Student: The target is a bacterial MerR family transcriptional regulator: MPGVDGGTGSADAPHIPDKMFYKISDAVSIAGVEAHVLRYWETEFDELRPRKSQSGRRQYSRQDIENILEIKSLLYEEGFSISGAKKRLQKRKGVADGRDALIETLRHTKKGLKEILAILEV

The starting antibody Fv, numbered sequentially along each chain, is: VH: EVKLHQSGAELVNPGASVKISCKAPGYTFTSNYIEWVKQRPGHGLEWIGEINLGNGKTNYNEKFKDKATFTADTSSNTAYMQLSSLTSDDSAVYYCAKRVPMYWGQGTTVTVSS VL: DIELTQSPSSMYASLGERVTITCKASQDTDYSFNWFQQKPGKSPKTLIYHDKKLMDGVPSRFSGSGSGQDYSLIISSLEFEDMGIYYCLQLRKSSITFGGGTKLELK

A model of the two together, with the target as the first chain:
């Protein structure tokens, strides 16, 4: 870590290896969060719902790993309570959904304008 | 239990400076922030400020901005607090702690002699 | 800024008694509460973080409750080793606020 007296940032985001699925031990290694804490977060956060393999072991997706990192930031860096972190995750989902809806509307409008232009070009 | 290790007790003259160290274990699953706290009888606990061991960012309680200076050595996972221009009001036990979960050091007693 | 008012400032309790210590924040915030214990001449020991999560090694007779502005530390059945001073604190982005403490003494 290159920081020194009042120092400035190096990259803080952990590298997520490219895998189809991540075991709980992978999540521990990537996020720096103990397994029992991750299991506790699963009971508290709806956004963290890993699948279980045929053998019953947890399988985290890449999105699950990203959610773990965001939860850690909210709880450890921002100082939020569990309920405060839940609100922030739900708020971010709501904003993303609204943005996706706007993008779809703009894409539909662009398609309509292109169709009109094609009609007008004789 | 995770424990932070602080440097030993200091007996210092008024007007001098002192530098307290706080070594965190390198394997902890905690926030990168080290908190500094002052405790005197009758004054409770006072937050002095914090330093991020990962990027060196500091935040100071305004009351201590001219008194305390934080530094860190990321290679040894050690934070330092320097207290300057010492007076009898600076005689206290000083703690370091991890932010989340909060694990405390054993404390460093600073005594400013007359 | 946020102030934490801890109640009572001191109290007496008997072995086996249920003890409740309260902490009231001056504002309703989304920031987490922690509770810690300090015995005379010793460093603080965190009991509870994120409002209700027990630290490893802390006996199950300790619990945290509350939301909004009102938080409590509960000892379900007081033991002799539980004597000491209890503090609440609230983590905030870039700061920490401490309660004034509650001295718990044997009746």
């Amino acid at each position: 870590m290159p920081g020194v007296d009042g120092g400035t940032g190096s990259a803080d985001a952990p590298h997520i290896p490219d895998k189809m699925f991540y075991k709980i031990s992978d999540a521990v290694s990537i996020a720096g969060v103990e397994a029992h804490v991750l299991r506790y977060w699963e009971t508290e956060f709806d956004e963290l719902r890993p699948r279980k393999s045929q053998s019953g072991r947890r399988q985290y997706s890449r999105q699950d790993i990203e959610n773990i990192l965001e939860i850690k930031s909210l709880l450890y860096e921002e100082g939020f309570s569990i309920s405060g972190a839940k609100k922030r995750l739900q708020k971010r989902k709501g904003v993303a959904d609204g943005r996706d809806a706007l993008i779809e509307t703009l894409r539909h409008t662009k398609k309509g304008l292109k169709e009109i232009l094609a009609i007008l070009e004789v | 239990e995770v424990k932070l290790h602080q440097s030993g007790a200091e007996l210092v003259n008024p007007g001098a400076s002192v530098k307290i160290s706080c070594k965190a274990p390198g394997y902890t699953f905690t926030s990168n922030y080290i908190e500094w706290v002052k405790q005197r009888p009758g004054h409770g606990l006072e937050w002095i400020g914090e330093i991020n061991l990962g990027n060196g960012k500091t935040n100071y309680n305004e009351k201590f901005k001219d008194k305390a200076t934080f530094t860190a050595d990321t290679s040894s996972n050690t934070a330092y607090m320097q207290l300057s221009s010492l007076t009898s009001d600076d005689s206290a036990v000083y703690y370091c702690a991890k932010r989340v979960p909060m694990y405390w050091g054993q404390g460093t007693t600073v005594t400013v002699s007359s | 800024d946020i102030e934490l008012t801890q109640s009572p400032s001191s109290m007496y309790a008997s072995l086996g008694e249920r003890v409740t210590i309260t902490c009231k924040a001056s504002q309703d915030t989304d920031y987490s509460f922690n509770w810690f214990q300090q015995k005379p001449g010793k460093s603080p020991k965190t009991l509870i973080y994120h409002d209700k999560k027990l630290m490893d090694g802390v006996p199950s007779r300790f619990s945290g409750s509350g939301s909004g502005q009102d938080y409590s530390l509960i000892i379900s059945s007081l033991e002799f080793e539980d004597m000491g001073i209890y503090y609440c604190l609230q983590l905030r982005k870039s700061s920490i606020t401490f309660g004034g403490g509650t001295k718990l003494e044997l009746k």

Tutor: All structures and binding effects here are computed, not measured.

Student: How would you classify VH P101R with VL L91F: enhancing, neutral or detrimental?

Tutor: Strongly detrimental, by prediction. VH Pro101 grazes the target's Tyr76 and VL Leu91 its Gly79; with both replaced, no reliable pose emerges. Larger side chains may not fit, but either change could be responsible.

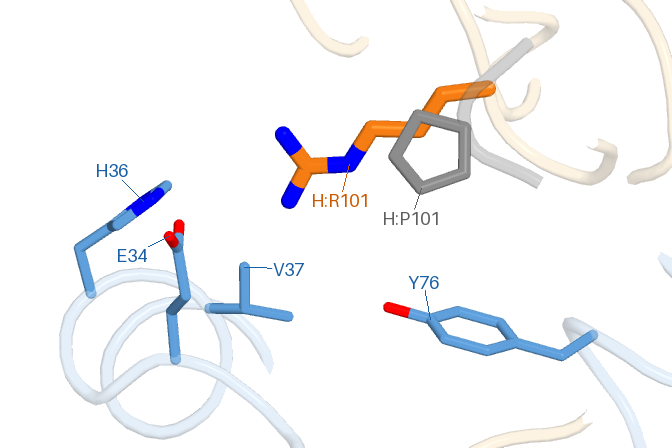
VH P101R on the earlier pose near target Glu34, His36, Val37 and Tyr76, with the old side chain gray, the new orange and the target blue. In every panel, a dashed line is a polar contact in that particular model; the text follows the consensus of the predictions, so the two can differ.

Student: Which binds more tightly, the template or a candidate with VH N55D and VL L91Y?

Tutor: The template is predicted to, by far. VH Asn55 only brushes the target's Asp12, and the candidate has no dependable pose. A new acid might repel Asp12, or an aromatic VL 91 might crowd Gly79.

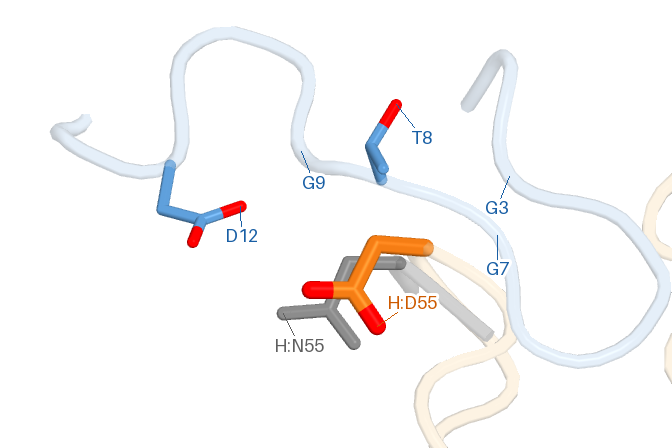
VH N55D on the earlier pose near target Gly7, Thr8, Gly9 and Asp12.

Student: What's the verdict on VH T30G?

Tutor: Favourable: predicted binding improves. VH Thr30 hardly reaches the target's Tyr76, whereas glycine forms a backbone-to-backbone hydrogen bond with its Gly32. Flexibility probably allows that approach. This becomes the template.

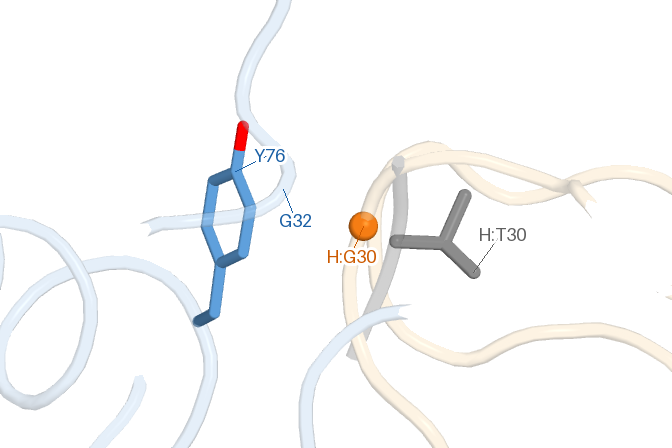
VH T30G with target Gly32 and Tyr76.

Student: Is VH N52I a good idea or a bad one?

Tutor: A bad one; predicted binding drops. Neither side chain touches the target consistently, so the contacts don't explain it.

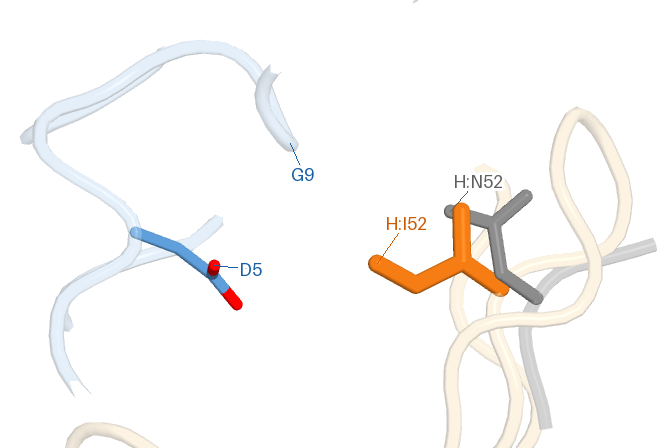
VH N52I with target Asp5 and Gly9.

Student: Do VH G30S and VL D51E together compromise recognition?

Tutor: No, predicted recognition improves, and both carry forward. VH Ser30 gives up the bond to target Gly32 and just skims Tyr76. VL Asp51 scarcely met target Ser81, but the longer glutamate rests against it and hydrogen-bonds to the Ile82 backbone.

The pose also shifts. VH Ser31 gains a hydrogen bond to target Tyr76, and VH Asn32 and Asn52 to Glu77. VH Arg99 loses its bond to target Tyr76, VL Ser32 its side-chain bond to Gly79, and VH Phe29 its contact with Val28. Glutamate's reach plausibly helps, though neither change is isolated.

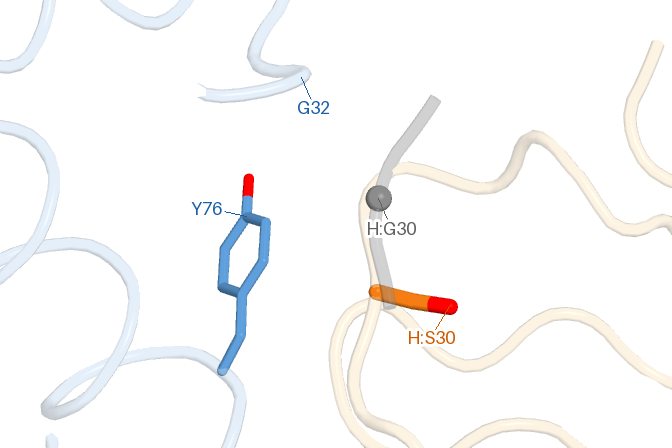
VH G30S with target Gly32 and Tyr76.

Student: How would you classify VL E51W?

Tutor: Strongly detrimental in the prediction, with no trustworthy pose. Tryptophan lacks the carboxylate that bonds to the target's Ile82 backbone, and may be too bulky beside Ser81.

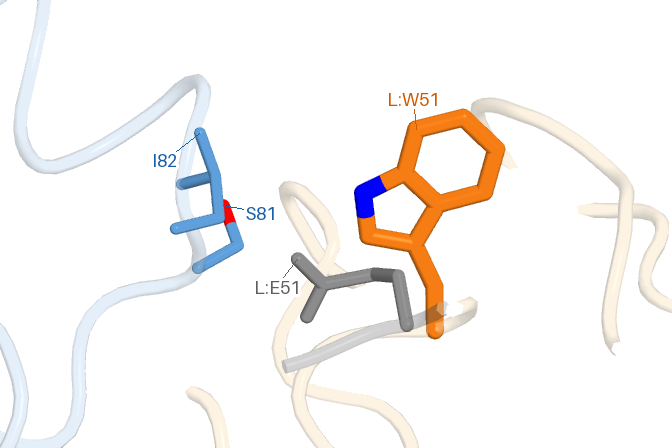
VL E51W on the earlier pose beside target Ser81 and Ile82.

Student: Which binds more tightly, the template or VL Y31N with VL S32L?

Tutor: The template, by a wide predicted margin; the candidate finds no convincing pose. VL Tyr31 lies against the target's Gly79 and Phe80, and VL Ser32 pairs backbones with Gly79. Losing the ring or crowding that bond could each hurt.

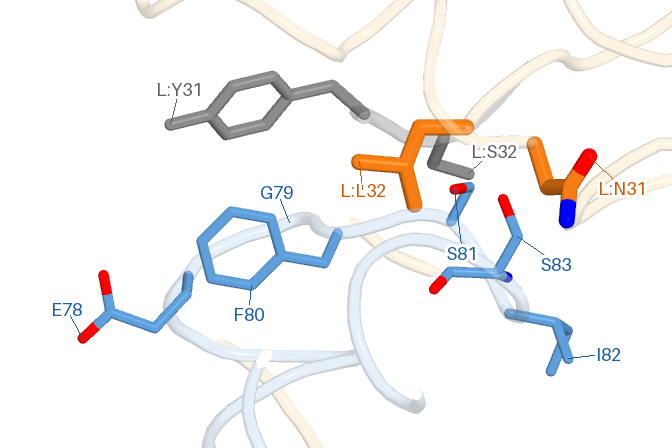
VL Y31N and S32L on the earlier pose along target Glu78 to Ser83.

Student: What's the verdict on VL E51Y?

Tutor: Unfavourable, with much weaker predicted binding and no reliable pose. As with tryptophan, the space by the target's Ser81 and Ile82 seems to suit a slender acid better than a ring.

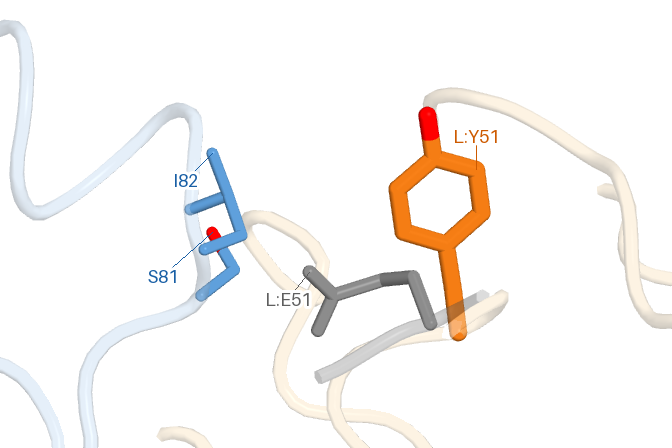
VL E51Y on the earlier pose beside target Ser81 and Ile82.

Student: VH S30L with VL Y31A: good idea or bad?

Tutor: Bad; expected binding falls. VH Leu30 contacts the target's Tyr76 more fully than serine, but VL Ala31 only grazes Gly79, Phe80 and Ser81. In the shifted pose, VL Asp30 and Arg92 reach target Phe80, and the arginine bonds to Glu78's backbone. However, VH Ser31, Asn32 and Asn52 lose their hydrogen bonds to target Tyr76 and Glu77, which may outweigh those gains.

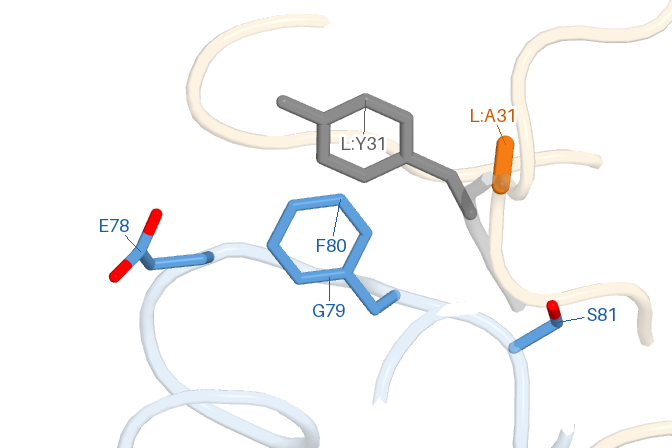
VL Y31A with target Glu78, Gly79, Phe80 and Ser81.

Student: Do VL D30E and VL Y31N compromise recognition?

Tutor: Yes, severely, the prediction says. VL Asp30 hydrogen-bonds with the target's Ser81 and forms salt bridges with Lys87 and Arg88. Glutamate keeps the charge but none of these bonds, while VL Asn31 merely brushes Ser81. The pose moves, also loosening VH from target Tyr76 and Glu77. Side-chain length may matter, but the missing tyrosine could too.

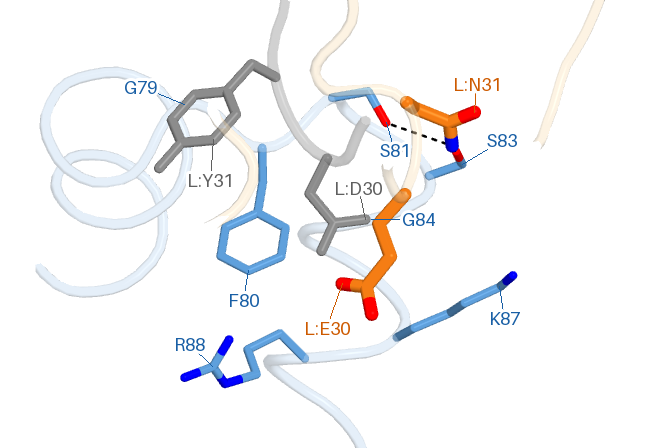
VL D30E and Y31N with target Gly79, Phe80, Ser81, Lys87 and Arg88.

Student: How would you classify VL S32G with VL K53L?

Tutor: Enhancing, by prediction, so both join the template. VL Gly32 keeps the backbone bond to the target's Gly79. VL Leu53 trades lysine's hydrogen bond to target His36 for contact with Val37, still leaning on Tyr40; that nonpolar patch plausibly suits leucine. VL His50 gains a bond to target Trp41 and VH Phe29 regains Val28, while VL Asp56 loses its bond to His36. Neither change can take sole credit.

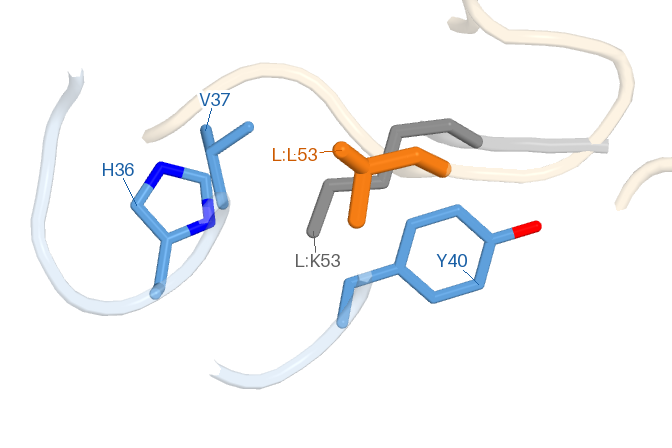
VL K53L with target His36, Val37 and Tyr40.

Student: Which binds more tightly, the template or VH R99F with VH Y103Q?

Tutor: The template is expected to, by a long way. VH Arg99 hydrogen-bonds to the target's Glu77 backbone; phenylalanine cannot, and sits against Gly79. VH Gln103 loses tyrosine's faint touch on target Glu34. The binder shifts, gaining VL bonds to target Leu75 and Tyr76 but pulling VH Phe29 off Val28, Val33 and Glu34, probably a costly exchange.

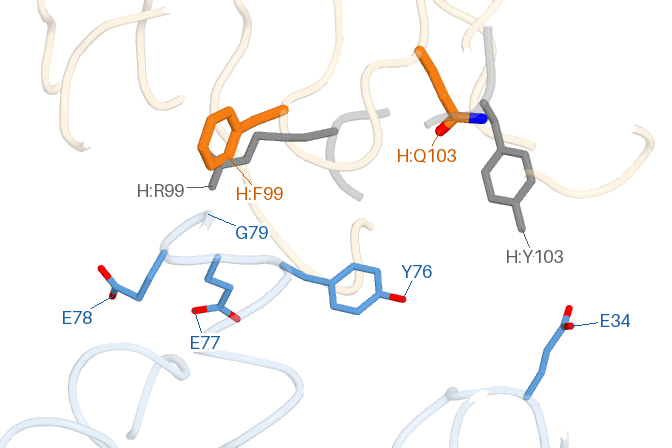
VH R99F and Y103Q with target Glu34, Tyr76, Glu77 and Gly79.

Student: What's the verdict on VH S30T with VH S31N?

Tutor: Unfavourable, with far weaker predicted binding. VH Thr30 only skims the target's Ala11 and Glu77, and VH Asn31 leaves serine's place on Tyr76 to bond with Glu77's backbone. A shift again brings VL bonds to target Leu75 and Tyr76 while displacing VH Phe29, suggesting that its packing matters more.

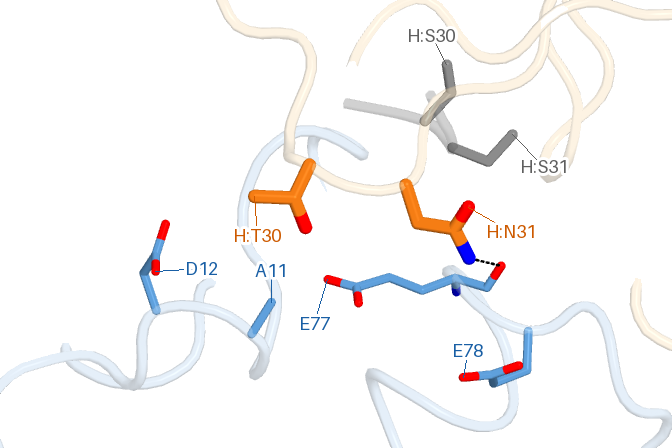
VH S30T and S31N near target Ala11, Asp12, Glu77 and Glu78, with the old binder laid onto the new pose.

Student: Are VH V100L and VL K52R a good idea?

Tutor: No, predicted binding drops sharply. VH Leu100 meets the target's Tyr76 as valine does, but VL Arg52 loses lysine's salt bridge to Glu44 and most of its contact with Tyr40. VH Asn52 releases target Glu77 and VL Leu91 leaves Gly79, although VL Lys93 gains a salt bridge to Glu78. Preserving charge apparently doesn't preserve fit, though either change may contribute.

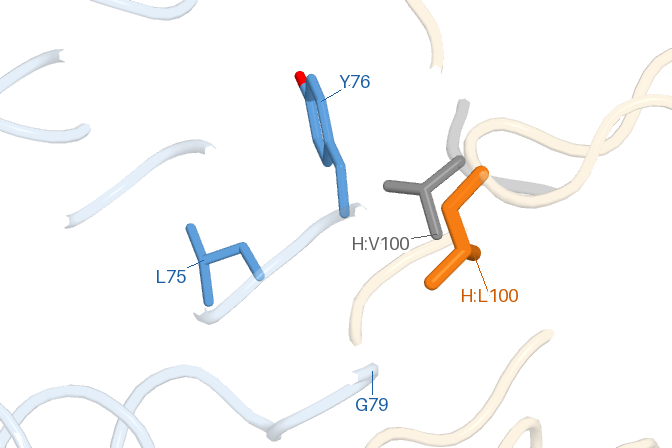
VH V100L with target Leu75, Tyr76 and Gly79.

Student: Does VH Y103G compromise recognition?

Tutor: Yes, predicted recognition suffers. Glycine loses a marginal contact with the target's Glu34, and VL His50 loses its bond to Trp41. The tyrosine may support the surrounding loops.

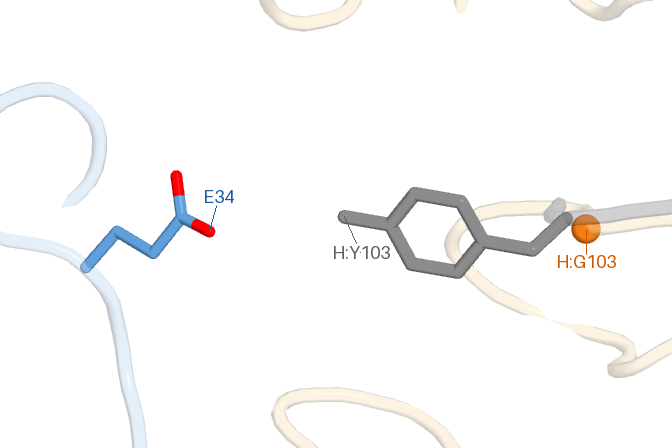
VH Y103G with target Glu34.

Student: Which design comes out best?

Tutor: The one carrying VH T30S and VL S32G, D51E and K53L. It has a confidently modelled interface and far better predicted binding than the start: VH: EVKLHQSGAELVNPGASVKISCKAPGYTFSSNYIEWVKQRPGHGLEWIGEINLGNGKTNYNEKFKDKATFTADTSSNTAYMQLSSLTSDDSAVYYCAKRVPMYWGQGTTVTVSS VL: DIELTQSPSSMYASLGERVTITCKASQDTDYGFNWFQQKPGKSPKTLIYHEKLLMDGVPSRFSGSGSGQDYSLIISSLEFEDMGIYYCLQLRKSSITFGGGTKLELK

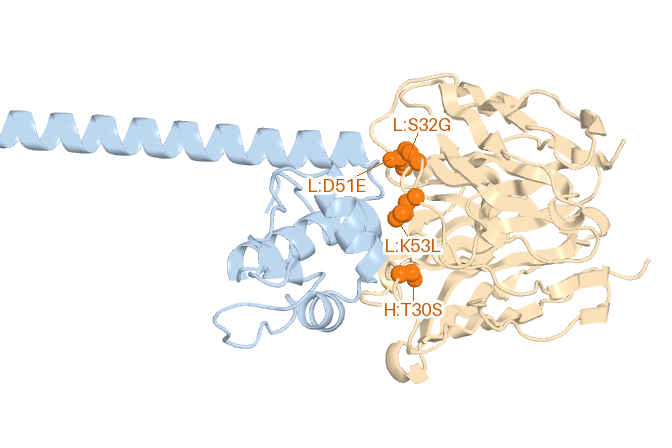
The final complex, target pale blue and binder pale orange, with side chains that differ from the start as orange spheres.

Student: What does this target want from a binder?

Tutor: Along the target's Gly79 to Arg88, the predictions favour aromatic VL Tyr31, a small VL 32 for backbone pairing, VL Asp30 for the basic Lys87 and Arg88, and VL Glu51 reaching Ile82. On the helix from target Val37 to Glu44, they favour VL Leu53 for nonpolar packing, Lys52 for the salt bridge and His50 bonding to Trp41.

In VH, they favour Phe29 against target Val28 and Gly32 to Glu34, compact Ser31, Val100 and Pro101 around Tyr76, and hydrogen bonds from Asn32, Asn52 and Arg99 to Glu77.

They argue against aromatics at VL 51 and removing VH Tyr103. From paired changes, and so less certainly, they discourage aromatics at VL 91, shrinking VL Tyr31, same-charge swaps at salt bridges, and new contacts that displace VH Phe29.